Interviewer: What is the target, and where does the binder sit?

Designer: It is a YqcC-like domain-containing protein from Marinomonas, possibly just one domain of it. A 66-residue helical minibinder covers a site made of helices and loops, with several aromatic side chains.

Interviewer: The target sequence is: MVVDIKRYHDLADLVLDLEVLMRESGAWECPVPTDEALQSTIPFAADSMAFNQWIRYIMVPRFKVIIEDGGVLPHSSNIADYASEANLEISQEGQRKIVHCIRMIDQLLNQRMS

The starting binder is: MRRKSLLELFIEEIEKLKKEGISEKEYEILVEKVKKMVEKVKKGYAPNLFNISHSEFVKIMLKAIQ

Here is the predicted structure of the unmutated complex.
Amino acid sequence: MVVDIKRYHDLADLVLDLEVLMRESGAWECPVPTDEALQSTIPFAADSMAFNQWIRYIMVPRFKVIIEDGGVLPHSSNIADYASEANLEISQEGQRKIVHCIRMIDQLLNQRMS
Amino acid sequence: MRRKSLLELFIEEIEKLKKEGISEKEYEILVEKVKKMVEKVKKGYAPNLFNISHSEFVKIMLKAIQ
């Protein structure tokens, strides 16, 4: 078996932590993205989605499905680089905690299997 | 080690493409596109991102202008 169960459990813990931090800061409260935004695959071509919308409606659900199904984990992740510069319209401390959590997720996903 | 800005990370990837032989015009367009993307991120927008590295992102932008 090539599945690393600990990585999946660690990812699940971090995703839950992220949701808690988002709720505590107020960043979780955002509308469902438009169908146009959800269907776009071209960076900056036709869509604009707020960063907290992307976390709540794209990132978190996809990780939950991958974790539940034991699916293929992303081979690279650089989300915190964007999150650290985004205007989330929350307190600096709330954003710092969210960015730290996302960076832990990035680090987990970028680790090599040995 | 100091953490690099989003812009600095993308400029580094574009510089790698310059060493691989993209034209000066292509280089200038990529830098402009990255600057606009970073400004959108600072305003609170996310690109539609999942499972994409900075290197892959700049390569996608390059293909779009070729």

What kind of evidence do we have?

Designer: All structures and effects on binding here are computed, and none is measured.

Interviewer: What happens with binder Arg3 to Lys and Phe57 to Glu?

Designer: The mutant comes out behind in the prediction, with no reliable placement on the target. Arg3 lies against the target's Arg103, and Phe57 against its Pro43 and Phe44. Lysine keeps the positive charge, whereas glutamate brings a charge to a nonpolar patch. That makes Glu57 the likelier cause, though the mutations aren't separated.

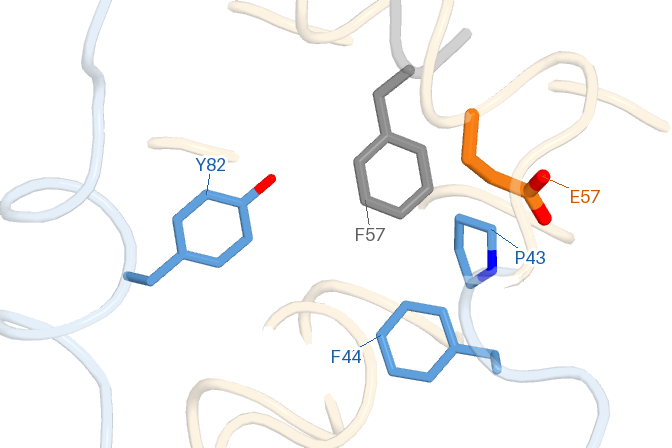
Phe57 to Glu, laid onto the earlier pose near target Pro43, Phe44 and Tyr82, with the old side chain gray, the new one orange and target residues blue. These views use one predicted model apiece and draw its polar contacts as dashes; the description keeps to bonds found in a majority of the models.

Interviewer: And Lys40 to Asn with Ile52 to Tyr?

Designer: The modelled interface improves, and both are carried forward. In the second helix, Lys40 rests on target Phe44, while Asn40 only grazes target Ala46. Loop position 52 skims target Ser76 and Asn78 either way. Binder Tyr45 gains packing on target Met49, and binder Val41 loses it on Glu85. Neither mutation can be credited alone.

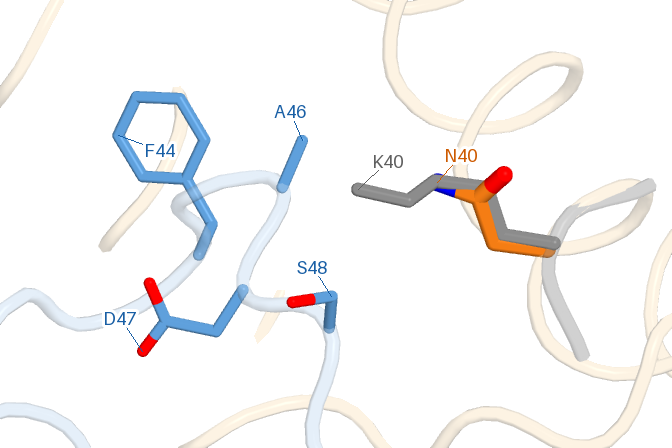
Lys40 to Asn, with target Phe44, Ala46, Asp47 and Ser48.

Interviewer: What does Asn48 to Met do in the binder's loop?

Designer: The modelled interaction stays about the same, so Asn48 remains. The asparagine brushes target Ser40, Ile42 and Trp54. Methionine packs on target Pro43 and forms a backbone hydrogen bond with it, but these contacts bring no evident advantage.

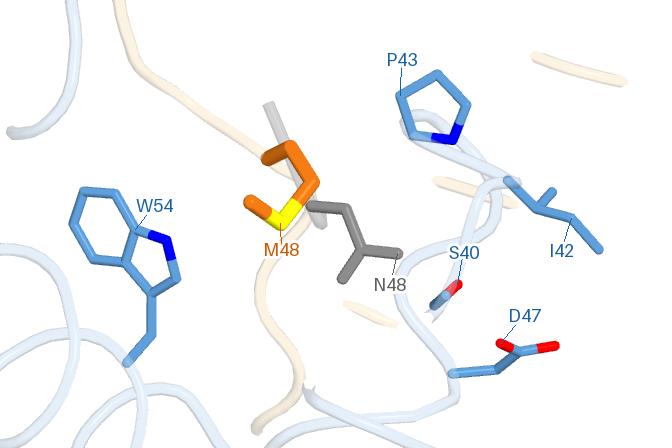
Asn48 to Met, with target Ser40, Ile42, Pro43 and Trp54.

Interviewer: Suppose binder Ala46 goes to Arg and Asn48 to Glu.

Designer: That is expected to reduce affinity sharply, and the pose becomes uncertain. Binder Ala46 nestles against target Phe51 and Trp54, its backbone hydrogen-bonded to that of Met49. A long, charged arginine probably suits this aromatic spot poorly, although replacing the lightly engaged Asn48 with another charge may contribute.

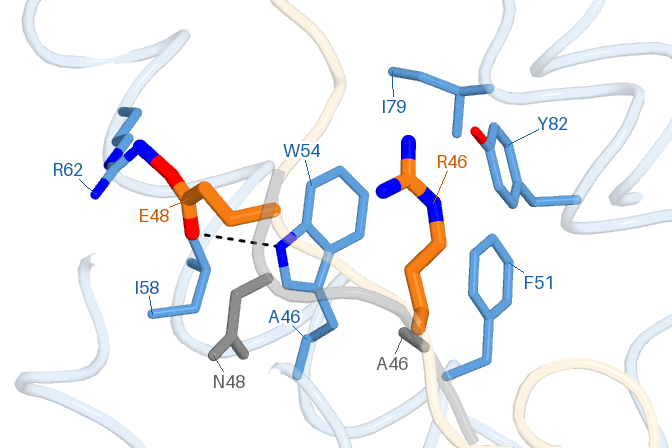
Ala46 to Arg and Asn48 to Glu, with target residues including Phe51, Trp54, Arg62 and Tyr82.

Interviewer: How about Asn48 to Phe alone?

Designer: The modelled interaction gets weaker. The ring trades asparagine's light contacts for a glancing one with target Pro43. Since methionine is tolerated here, the trouble may be the ring's rigid bulk more than its nonpolar character.

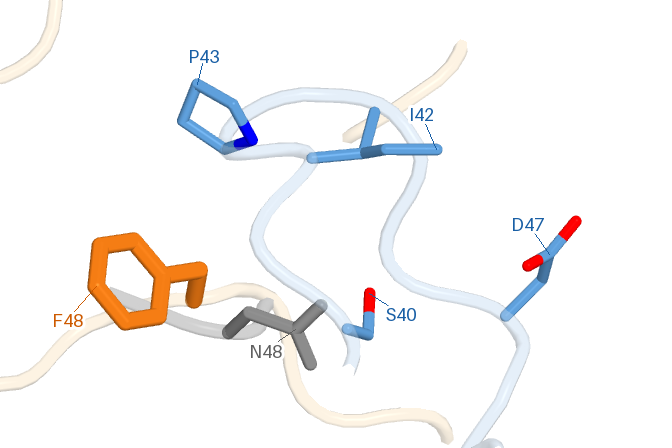
Asn48 to Phe, with target Ser40, Ile42, Pro43 and Asp47.

Interviewer: Take Leu6 to Ile together with binder Ala46 to Met.

Designer: This pair falls behind in the prediction. Ile6 keeps leucine's contacts with target Asp81, Tyr82 and Glu85, adding packing on Glu85. Met46 keeps alanine's and also reaches Tyr82. However, binder Leu9, Met37 and Val41 lose their packing on target Asp81, Tyr82 and Ala86, respectively. One or both new side chains may be nudging the helices away.

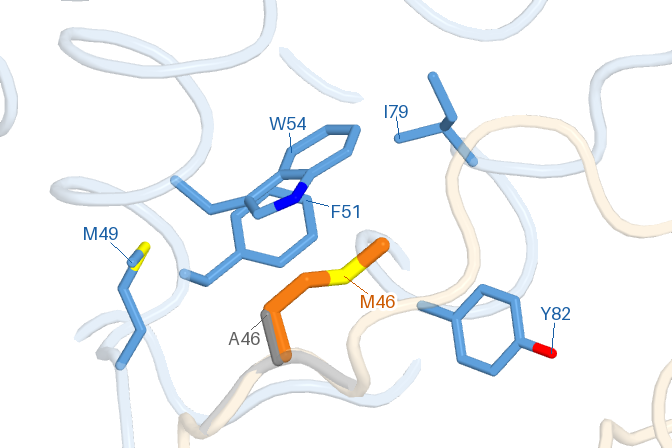
Ala46 to Met, with target Met49, Phe51, Trp54 and Tyr82.

Interviewer: What about Arg3 to Trp and binder Ala46 to Ser?

Designer: The modelled interface deteriorates badly, leaving no dependable pose. Tryptophan removes the like-charge pairing with target Arg103 but adds bulk, and serine brings a hydroxyl to the spot beside target Phe51 and Trp54. Either could be responsible.

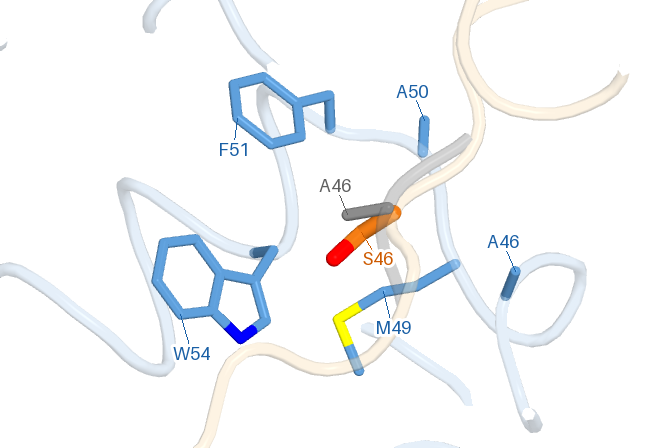
Ala46 to Ser, with target Met49, Ala50, Phe51 and Trp54.

Interviewer: And Phe10 to Trp with Asn40 to Gly?

Designer: The mutant comes out far behind in the prediction and cannot be placed with confidence. Phe10, in the first helix, leans on target Tyr82, where tryptophan may be too large. Asn40 has only a faint contact with target Ala46 to lose, but glycine could loosen its helix.

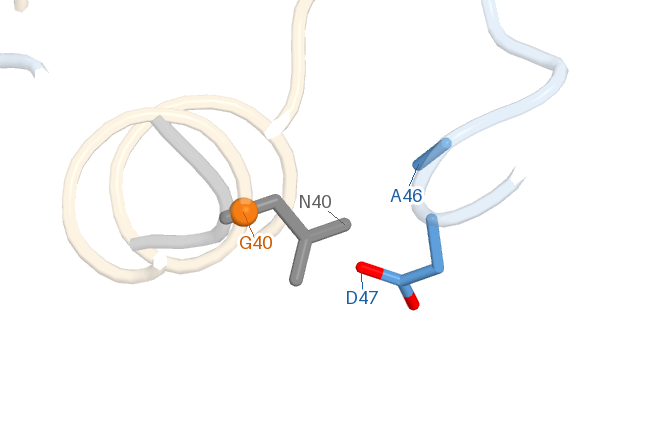
Asn40 to Gly, with target Ala46 and Asp47.

Interviewer: What follows from binder Gly44 to Ser?

Designer: This mutation alone is expected to reduce affinity greatly, and no trustworthy pose emerges. Gly44 makes a backbone hydrogen bond with target Phe51. Glycine allows close approaches and backbone angles that other residues resist, so even a small side chain plausibly disrupts this loop.

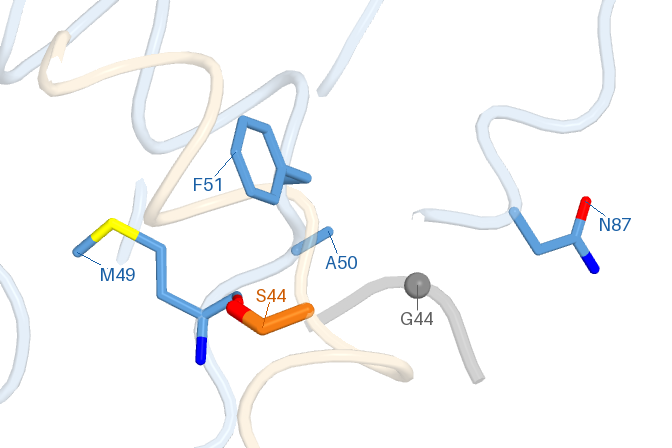
Gly44 to Ser, laid onto the earlier pose beside target Met49, Ala50, Phe51 and Asn87.

Interviewer: What about Leu49 to Val in the same loop?

Designer: The modelled interaction gets stronger, and Val49 joins the best design so far. Both residues pack on target Pro43, so the contacts don't explain the gain. The shorter, branched side chain might steady the loop.

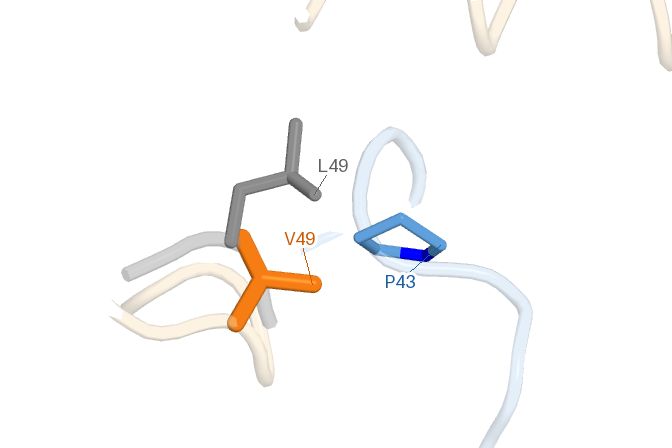
Leu49 to Val, with target Pro43.

Interviewer: How does Phe10 to Leu fare?

Designer: It comes out far ahead in the prediction and is kept. Leucine scarcely reaches target Tyr82, which phenylalanine lies against, yet binder Pro47 now packs on target Phe44 and binder Val49 on target Trp54. A smaller residue here may let the loop settle closer. That would also fit the result for the Trp10 mutant, though it carries another mutation.

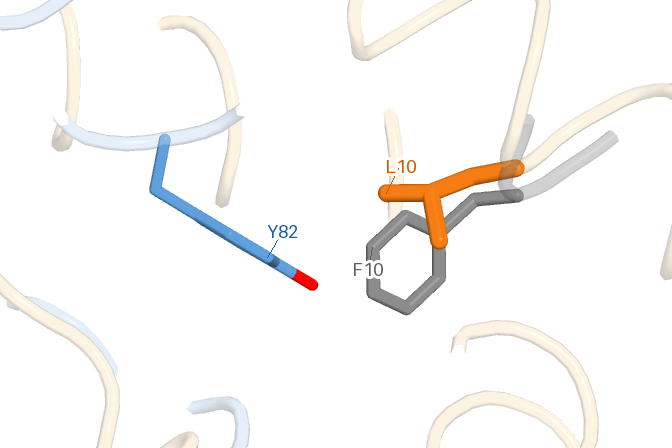
Phe10 to Leu, with target Tyr82.

Interviewer: And Met37 to Leu with Asn51 to Gly?

Designer: Together they are expected to enhance affinity, and both stay. Met37 packs on target Tyr82, whereas Leu37 just brushes it, along with target Phe44 and Ala46. Gly51 gives up asparagine's packing on target Pro74 and hydrogen bonds to His75. Binder Glu56 also loses its bond to His75, and Pro47 its packing on Phe44, while binder Tyr45 gains target Ser48. These mostly lost contacts don't account for the improvement.

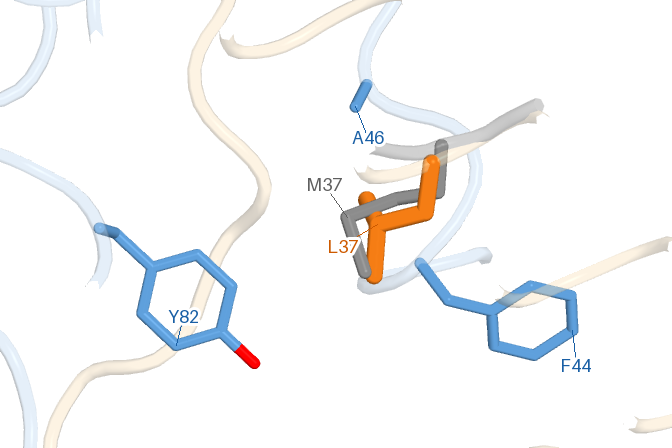
Met37 to Leu, with target Phe44, Ala46 and Tyr82.

Interviewer: What does Met61 to Phe do?

Designer: The modelled interface deteriorates severely, with no convincing pose. Met61, in the third helix, sits against target Phe44. Pairing two aromatic rings sounds attractive, but the flexible methionine probably fits a space that a rigid ring cannot.

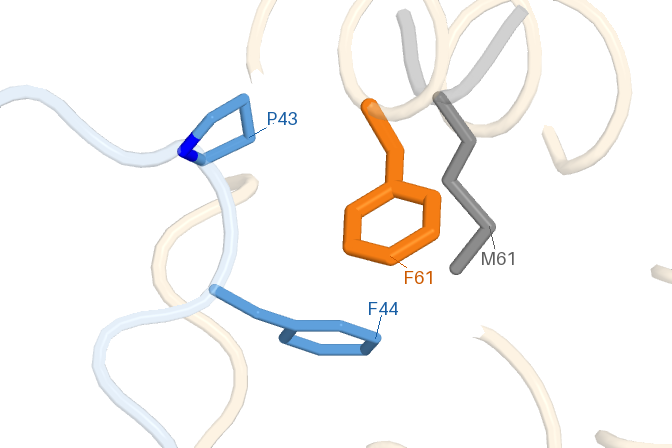
Met61 to Phe, with target Pro43 and Phe44.

Interviewer: Consider binder His54 to Arg and Ile60 to His.

Designer: The modelled interaction weakens. His54 packs on target Asn78, Asp81 and Tyr82 and hydrogen-bonds to the first two. Arginine forms a salt bridge with Asp81 but keeps its packing only on Asn78. His60 retains isoleucine's contact with target Pro43 and loses Phe44. Binder Tyr52 gains a backbone bond to Asn78, while binder Arg3 and Phe50 lose packing on Arg103 and Ile66, respectively. The new polar contacts apparently don't repay the lost packing.

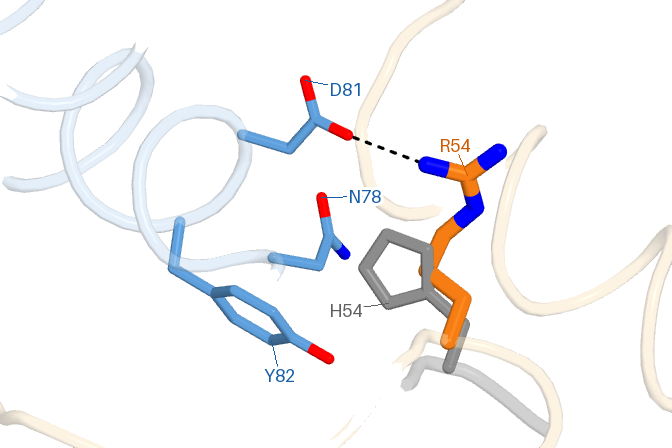
His54 to Arg, with target Asn78, Asp81 and Tyr82.

Interviewer: What happens with Val41 to Met and Tyr52 to Leu?

Designer: The mutant lands well behind the best design so far in the prediction, and its placement is unreliable. Val41 fits against target Tyr82 and Ala86, where a longer side chain could crowd the interface. Tyr52 only skirts target Ser76, Ser77 and Asn78, so Met41 is the stronger suspect, though it isn't tested alone.

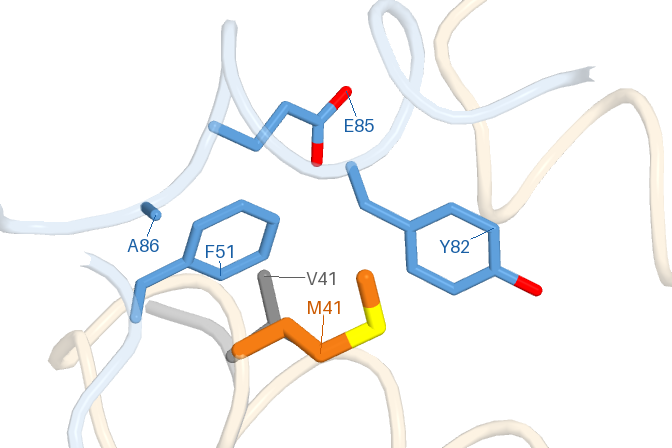
Val41 to Met, laid onto the earlier pose near target Phe51, Tyr82, Glu85 and Ala86.

Interviewer: And Leu6 to Glu with Pro47 to Ala?

Designer: The modelled interaction gets much weaker, and the binder adopts a different pose. Leu6 lies on target Asp81, Tyr82 and Glu85. Glu6 keeps Tyr82 but moves to Ala86 and Asn87, hydrogen-bonding to the latter, perhaps repelled by the two acidic residues. Pro47 packs on target Ala46 and Tyr82, while Ala47 holds no lasting contact and may leave the loop more flexible.

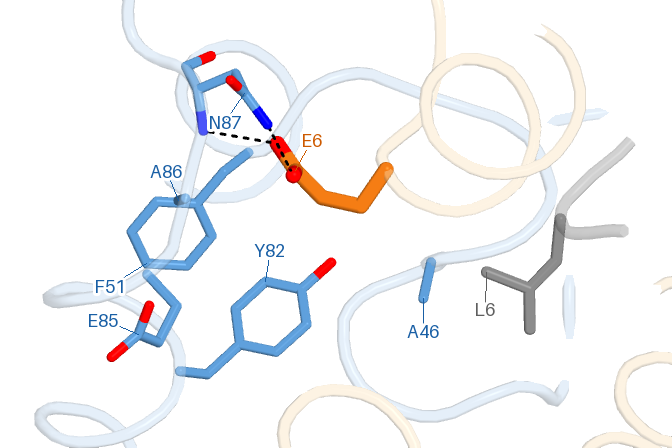
Leu6 to Glu, with the old binder laid onto the new pose near target Tyr82, Glu85, Ala86 and Asn87.

Interviewer: What about Lys33 to Gln?

Designer: Predicted affinity is essentially unchanged, so Lys33 stays. Lysine rests on target Phe44 and glutamine hardly reaches it, suggesting that this contact matters little.

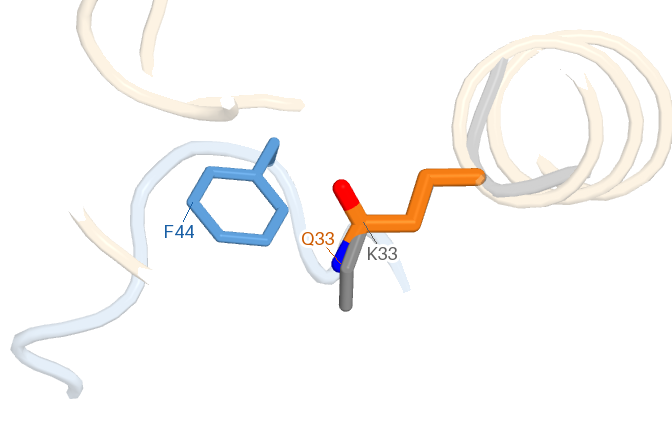
Lys33 to Gln, with target Phe44.

Interviewer: Which design is best overall?

Designer: The one combining Phe10 to Leu, Met37 to Leu, Lys40 to Asn, Leu49 to Val, Asn51 to Gly and Ile52 to Tyr. It comes out far ahead of the start in the prediction, with a confidently modelled interface.

Its sequence is: MRRKSLLELLIEEIEKLKKEGISEKEYEILVEKVKKLVENVKKGYAPNVFGYSHSEFVKIMLKAIQ

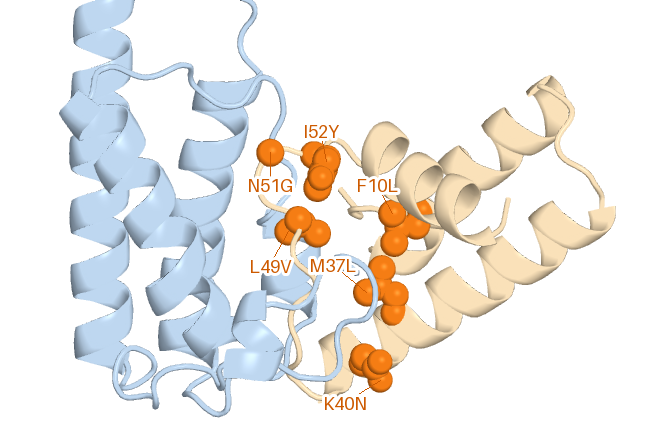
The final complex, with the target pale blue, the binder pale orange and side chains that differ from the start as orange spheres.

Interviewer: So what does this target want from a binder?

Designer: The predictions favor a closely fitted loop flanked by nonpolar packing. In that loop, binder Gly44, Ala46 and Asn48 make backbone hydrogen bonds to target Phe51, Met49 and Pro43, respectively. Position 44 prefers glycine, and 46 probably a small nonpolar residue, though it is only changed in pairs. Binder Pro47 and Val49 meet target Tyr82, and binder Phe50 lies among target Trp54, Met59, Arg62, Phe63, Ile66 and Pro74.

On one side, binder Phe57, Ile60 and flexible Met61 cover target Phe44. On the other, binder Leu6, compact Val41 and His54 surround target Tyr82, with the histidine also hydrogen-bonding to Asp81. Smaller aliphatic residues do better at binder positions 10 and 49.

The predictions argue against aromatic rings at binder positions 10, 48 and 61 and, less certainly, against charges at 6, 46 and 57. They favor a good fit over extra contacts or a salt bridge gained at the expense of packing.